# Side-chain variants of a minibinder against ribosomal protein L7/L12

A protein surface that mixes exposed hydrophobic side chains with charged ones poses a chemical problem: a binder has to displace water from it without leaving polar groups buried and unpaired. The target here, large subunit ribosomal protein L7/L12 from Streptomycetaceae, presents such a surface to a helical minibinder of 68 residues.

Target sequence: MSDAESTEYYTLLCDDPSHEVVLVDCGPRETDVILAVRKVTGQSLWHSRVLARQAPVTLLEGLSAYRAQSAVAVLQSAGARAEWRQEPEPGERAAPSP

Starting binder sequence: PLENFDVSEYSSPELAFETFADDVERYARMGMSKAILRRDIEIFRSRFAKRASREDADEMYDMLLKLI

This is the structural model for those sequences.
């Protein structure tokens, strides 16, 4: 039996960011992706270009699932391959199995 | 309106570029002619290349064109 049900109900506690966004590949529209990276990271255009060219690269960490999904959607709309996933952080595993 | 943008006034090429890009976005949202902004961006590219490199200037040019 899983305890995921109770955890899922309150994972929207806004102060528990646990997800990362990875830019896997820019695809054919690199400039559009650089602009998307700027939009989701808040970095300068200059640094967003540097980040995009480091793909595969983690662009964002410590996000809620909602914010991670939103960032991936922006990147994907620009033509990028991007993923989001839960981070393996000690604080997020503070609810250990009995 | 950005033909006289002074790249040398800034402490770094990055700051000059970011300031110029913000201005380009602002004028584009105000409805400034794309042809006029493109001309200003071409002038910026030439000046930026002298401050940084031709490669960086060409890449910045491509990004700036996406803002208009």
């Amino acid at each position: 039996m899983s305890d995921a049900e109770s955890t899922e109900y309150y994972t929207l506690l806004c102060d528990d960011p646990s997800h990362e966004v990875v830019l896997v590949d820019c695809g054919p529209r690199e400039t559009d992706v650089i602009l998307a990276v700027r939009k989701v990271t808040g970095q300068s255009l200059w640094h967003s270009r540097v980040l995009a060219r480091q793909a595969p690269v983690t662009l964002l960490e410590g996000l809620s699932a909602y914010r991670a999904q939103s960032a991936v959607a922006v990147l994907q709309s620009a033509g990028a391959r991007a993923e989001w996933r839960q981070e393996p952080e000690p604080g997020e595993r503070a609810a250990p199995s009995p | 309106p950005l033909e006289n943008f002074d790249v040398s006034e800034y402490s770094s090429p990055e700051l000059a570029f970011e300031t110029f890009a913000d201005d380009v976005e602002r004028y584009a949202r105000m409805g400034m002619s794309k042809a006029i902004l493109r001309r200003d961006i071409e002038i910026f590219r030439s000046r930026f290349a002298k401050r940084a490199s031709r490669e960086d200037a060409d890449e910045m040019y491509d990004m700036l064109l996406k803002l208009i």

All structures, and all judgments of whether a mutation strengthens, weakens or preserves binding, are computed rather than measured.

## Helices 1 and 2 around target Leu45 and Trp46

In terms of predicted binding, E18D is an improvement over the starting design. On binder helix 1, Glu18 rests against target Ser44 and hydrogen-bonds to the backbone of Trp46. Asp18 keeps both contacts and adds hydrogen bonds to target Ser44 and the backbone of Leu45. Being one methylene shorter, it probably places its carboxylate better at the start of the target helix, where backbone amides lack partners. This variant becomes the current lead.

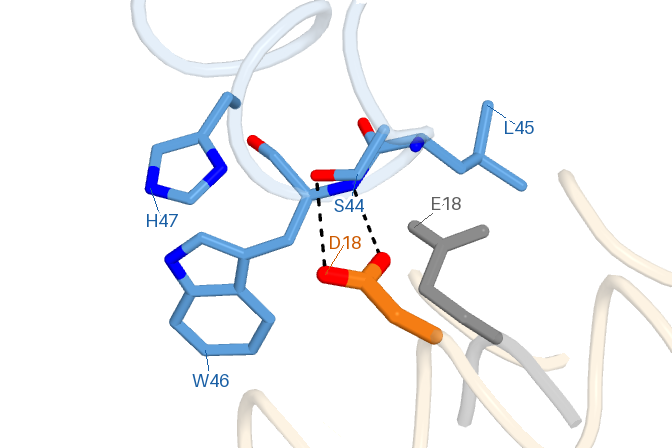
E18D beside target Ser44, Leu45, Trp46 and His47, with the old side chain in gray, the new one in orange and target residues in blue. Only one of the repeated predictions is pictured each time, with dashes for its possible hydrogen bonds; only those that persist from model to model count as bonds in the text.

According to the prediction, the F48K variant binds the target less well than the current lead. Phe48, on binder helix 2, lies against target Trp46, whereas lysine finds no stable partner. Several neighboring contacts also shift, but the lost aromatic packing is the likeliest cause, and Phe48 stays.

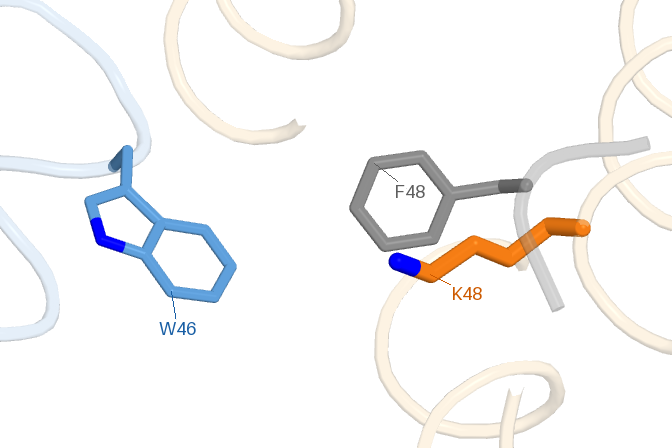
F48K and target Trp46.

According to the structural model, combining F17V, A21T and L67R leaves binding about the same. Val17 retains the phenylalanine's contact with target Trp46 but loses Leu45, while Thr21, like alanine, only grazes the target. Arg67 settles against target Leu35 but brings a positive charge near Arg38. Elsewhere, binder Asp18 loses its hydrogen bonds, and binder Pro13 and Asp56 gain contact with target Trp46. Gains and losses may cancel, and the mutations are not kept.

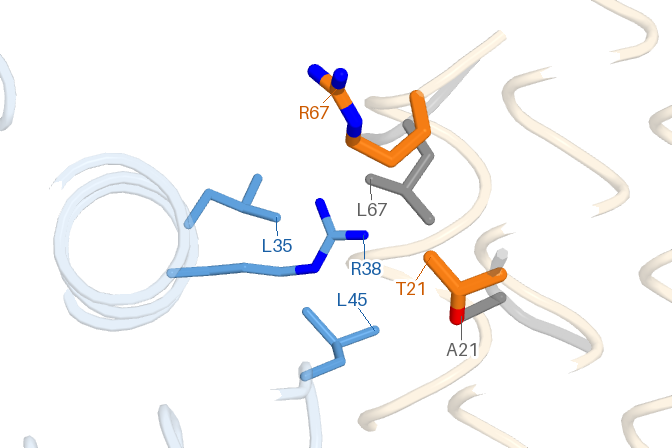
L67R and A21T with target Leu35, Arg38 and Leu45.

For A21Y, the predicted result is a large reduction in binding. Ala21 on binder helix 1 sits just within reach of target Leu45, and the tyrosine variant cannot be placed reliably on the target. A bulky ring may not fit here, although there are no dependable contacts to confirm this.

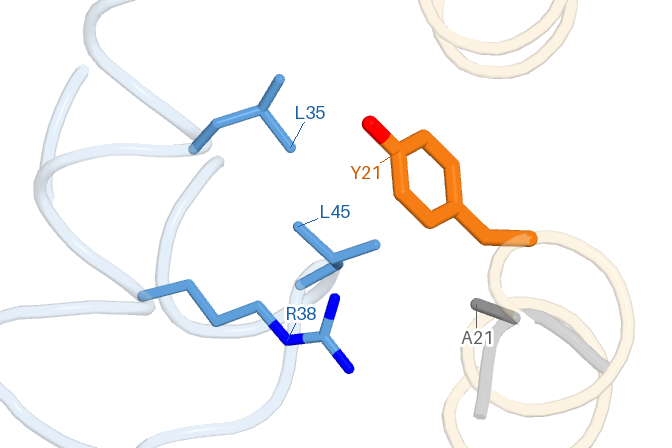
A21Y with target Leu35, Arg38 and Leu45.

In terms of computed binding, E14L is a large step backward from the current lead. Both side chains lean on target Trp46 from helix 1, and the only contact lost is between binder Met60 and target Arg49. The contacts do not account for a drop of this size.

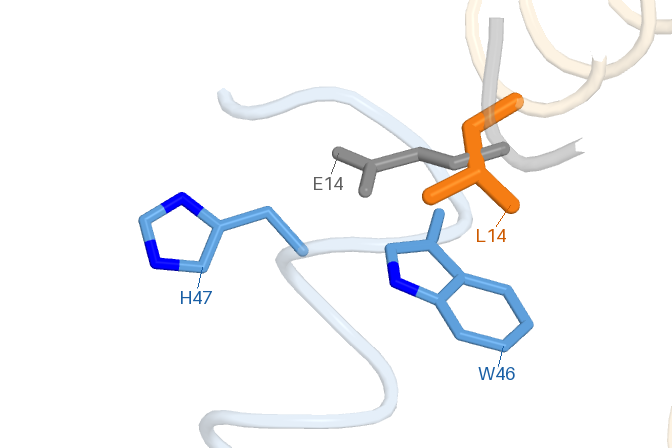
E14L with target Trp46 and His47.

## Helices 1 and 3 and the face bearing target Arg49

The E59D variant is predicted to bind better than the current lead. Glu59, on binder helix 3, forms salt bridges with target Arg49 and Arg53. Aspartate preserves both and also packs against Arg49, suggesting that the shorter side chain gives a closer fit with the same charge pairing. E59D joins E18D in the current lead.

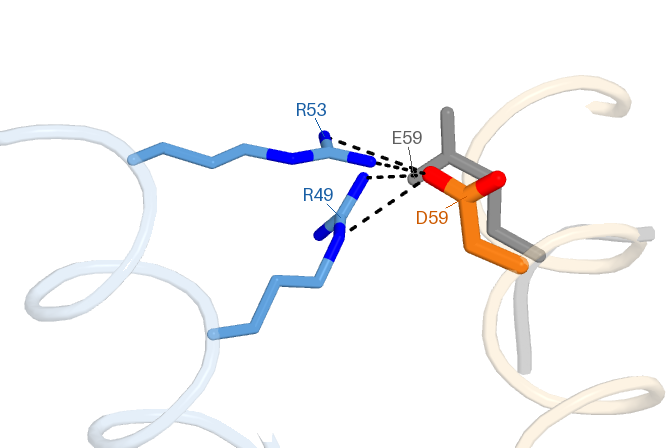
E59D with target Arg49 and Arg53.

In the structural model, E14Q, M60A and D62Q together increase binding. Gln14 stays against target Trp46 but lacks the glutamate's hydrogen bond to His47. Ala60 gives up the methionine's packing against target Trp46 and Arg49, only brushing the former, and binder position 62 remains at the margin of target Thr31.

Meanwhile, binder Asp56 and Met63 gain contact with target Trp46, and binder Glu55 forms a salt bridge with target Arg53. Removing the methionine may let helix 3 seat differently, but this trial cannot assign credit to any one mutation. All three are carried forward.

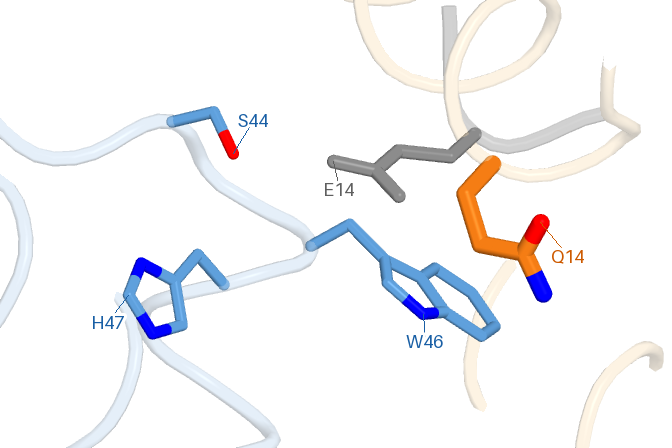
E14Q with target Ser44, Trp46 and His47.

For D22S, Q62A and M63I together, the prediction is little change in binding. Ser22 forfeits the aspartate's salt bridge to target Arg38, and Ala62 remains peripheral. Ile63 keeps the methionine's contacts with target Thr31, Ile34 and Leu45 but not those with Trp46 and Arg49. Binder Asp18 also stops packing against target Trp46. These losses appear tolerable in combination, and the current lead is retained.

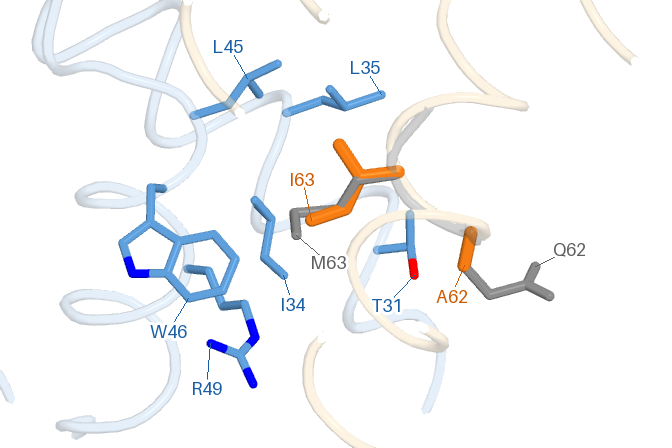
M63I and Q62A with target Thr31, Ile34, Leu45, Trp46 and Arg49.

In terms of expected binding, the combination of Y10F, Q14E and D59Q is neither a gain nor a loss. Binder position 10 lies in a loop and makes no lasting target contact with either ring, while Glu14 meets target Trp46 as glutamine does. Gln59 exchanges two salt bridges for hydrogen bonds to target Glu30, Arg49 and Arg53, so a neutral polar network may substitute for charge pairing here. The set is not adopted.

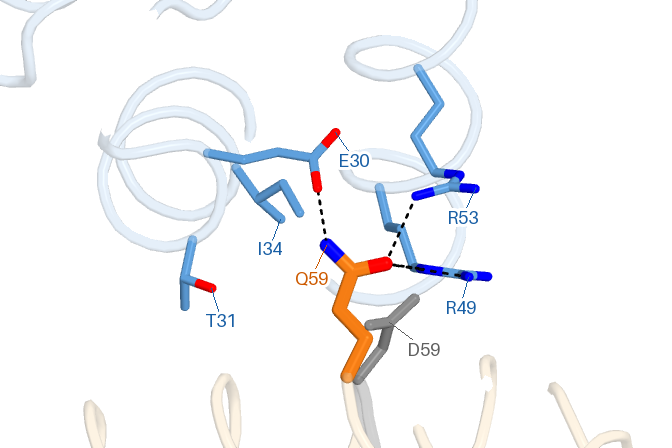
D59Q with target Glu30, Arg49 and Arg53.

According to the prediction, the D56W variant binds far worse than the current lead. Asp56 on binder helix 3 both touches target Trp46 and pairs with Arg49, and tryptophan keeps only the first contact. The bridge from binder Glu55 to target Arg53 also disappears, as does the packing of binder Asp18 against target Trp46. Lost charge and added bulk probably both contribute.

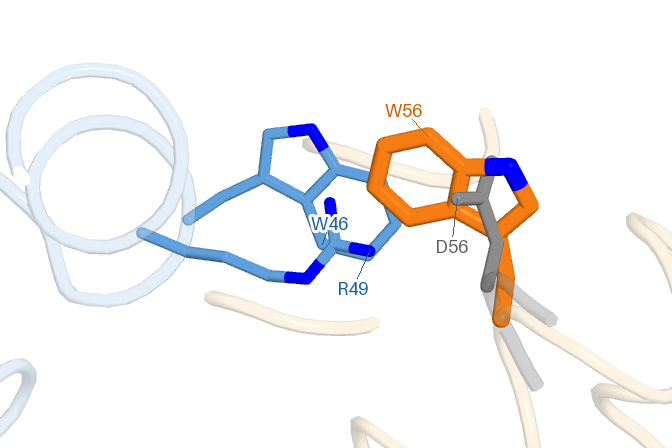
D56W with target Trp46 and Arg49.

## The charged rim

According to the structural model, K66V decreases binding. Near the end of binder helix 3, Lys66 lies along target Thr31 and Leu35 and forms a salt bridge with Asp32. Valine preserves the packing alone, which points to the ion pair as the lysine's advantage.

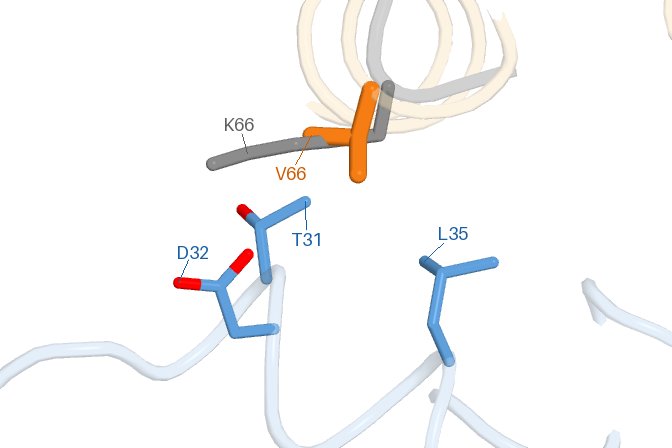
K66V with target Thr31, Asp32 and Leu35.

The trial of E25R returns a prediction of reduced binding. Glu25 on binder helix 1 pairs with target Arg38, and the mutation sets a positive charge beside that arginine instead. Replacing attraction with repulsion plausibly explains the result, though binder Glu55 also loses its bridge to target Arg53.

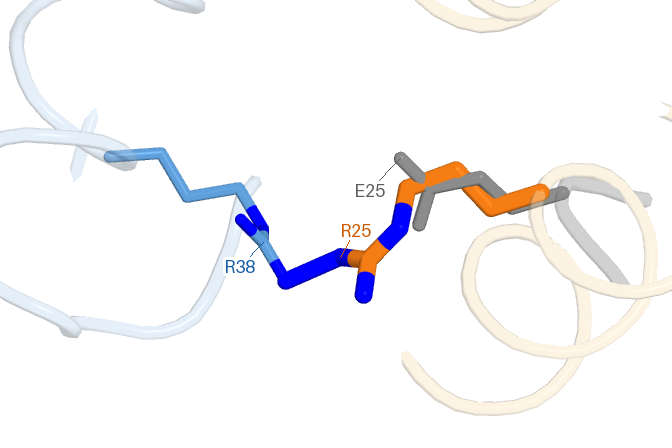
E25R and target Arg38.

In terms of modelled binding, E55D is level with the current lead. On binder helix 3, Glu55 reaches target Arg53, whereas the shorter aspartate makes no persistent contact. This bridge seems to add little, perhaps because binder Asp59 already pairs with the same arginine. The current lead keeps Glu55, along with Glu25 and Lys66.

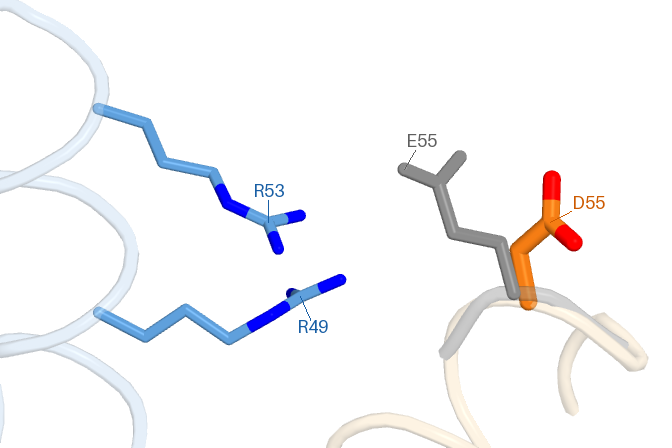
E55D with target Arg49 and Arg53.

## Contacts from target Leu35 to His47

The variant carrying Q14L, D18R and D59T is predicted to bind far worse than the current lead. The mutations replace residues that contact target Trp46, hydrogen-bond around Ser44 and bridge to Arg49 and Arg53, respectively. No reliable bound arrangement emerges, so the new contacts are unknown and this trial cannot apportion the loss.

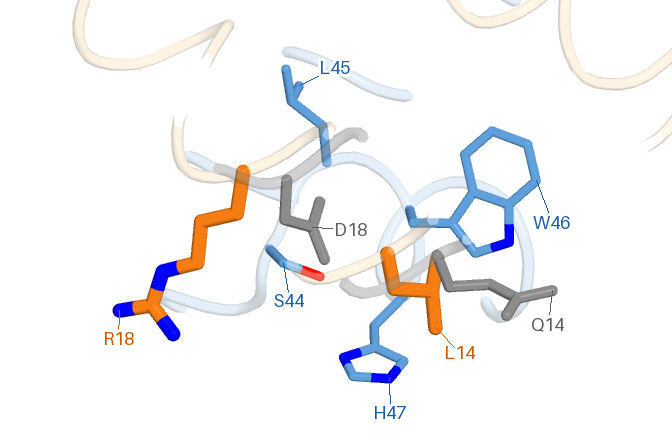
D18R and Q14L with target Ser44, Leu45, Trp46 and His47.

In the structural model, Q14E alone leaves binding essentially unaffected. Amide and carboxylate side chains both rest on target Trp46, and the binder keeps Gln14. This reversal suggests that the earlier gain from E14Q, M60A and D62Q owes little to position 14, although it does not separate the other two mutations.

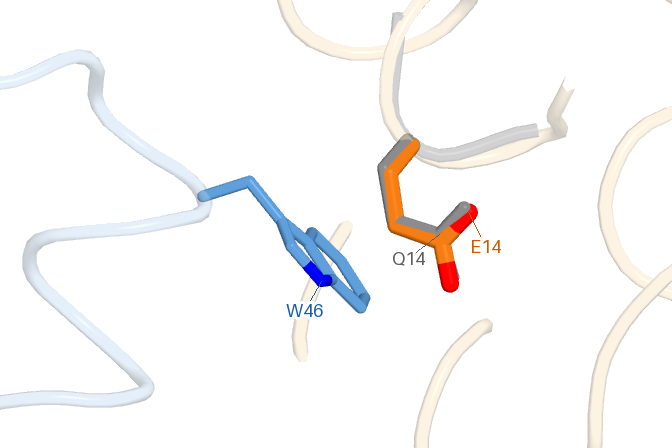
Q14E and target Trp46.

For L67Q, the predicted effect is weaker binding. Leu67, at the end of binder helix 3, lightly contacts target Leu35, Arg38 and Leu45, while glutamine hydrogen-bonds to Arg38. That bond may not repay the loss of nonpolar cover. Arginine, tolerated here earlier alongside two other mutations, could supply such cover with its longer aliphatic stem.

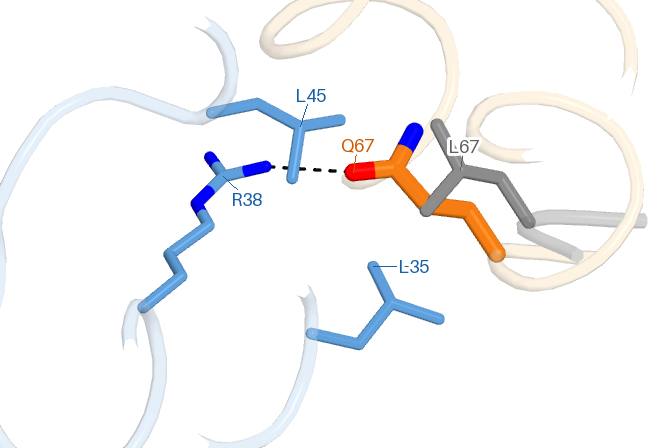
L67Q with target Leu35, Arg38 and Leu45.

In terms of predicted binding, Q14F is neither better nor worse than the current lead, and it is not kept. Phenylalanine maintains the contact with target Trp46, while binder Met63 loses touch with target Thr31. Because a nonpolar ring is accepted, hydrophobicity alone cannot explain the result for E14L, which was tested in an earlier background.

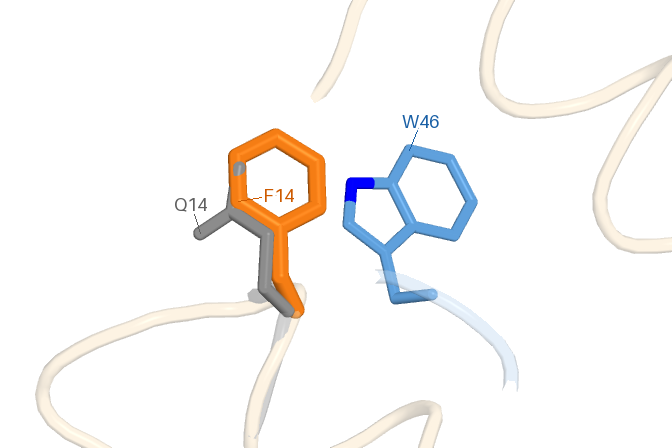
Q14F and target Trp46.

According to the prediction, the D18R variant binds far worse than the current lead. Binder Asp18 packs against target Ser44 and Trp46 and hydrogen-bonds to Ser44 and the backbone of Leu45 and Trp46. Arginine holds none of these contacts, probably because a long, positive hydrogen-bond donor is ill suited to a site that offers donors of its own. This mutation could by itself account for the loss seen when it accompanies Q14L and D59T.

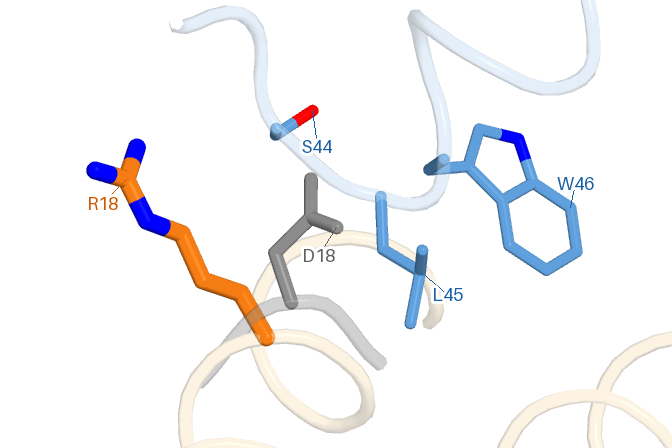
D18R with target Ser44, Leu45 and Trp46.

## The interface as a whole

The best design of the series carries E14Q, E18D, E59D, M60A and D62Q, and its predicted binding is far better than that of the starting design.

Final binder sequence: PLENFDVSEYSSPQLAFDTFADDVERYARMGMSKAILRRDIEIFRSRFAKRASREDADDAYQMLLKLI

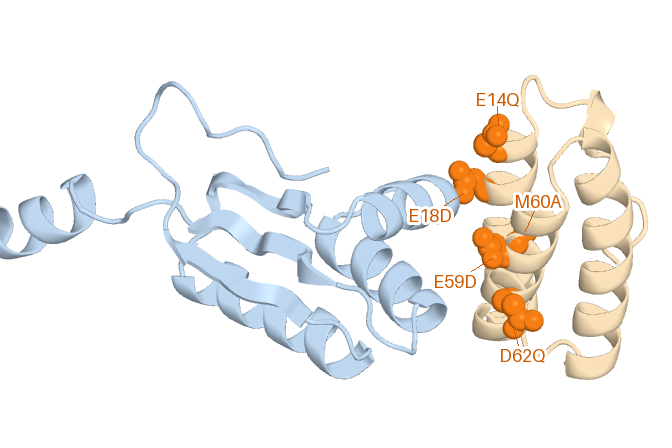
The final complex, with the target in pale blue, the binder in pale orange and side chains that differ from the start as orange spheres.

The predictions favor a binder that covers target Leu45 and Trp46 with nonpolar side chains, supplied here by Phe17, Phe48 and Met63, with Leu67 at the edge. They favor aspartate at binder position 18, facing the backbone at the start of the target helix. Around this center they favor complementary charges: binder Glu25 for target Arg38, binder Asp56 for target Arg49, binder Asp59 for target Arg49 and Arg53, and binder Lys66 for target Asp32.

There is latitude at binder position 14, which accepts glutamine, glutamate or phenylalanine, and at position 55, which accepts either acid. Val17, Ser22, Gln59 and Ile63 are tolerated in the binder, and Ala60 accompanies a gain, but each is tested only in combination. The predictions disfavor arginine at binder positions 18 and 25, lysine at 48, large aromatic rings at 21 and 56, leucine at 14, valine at 66 and glutamine at 67.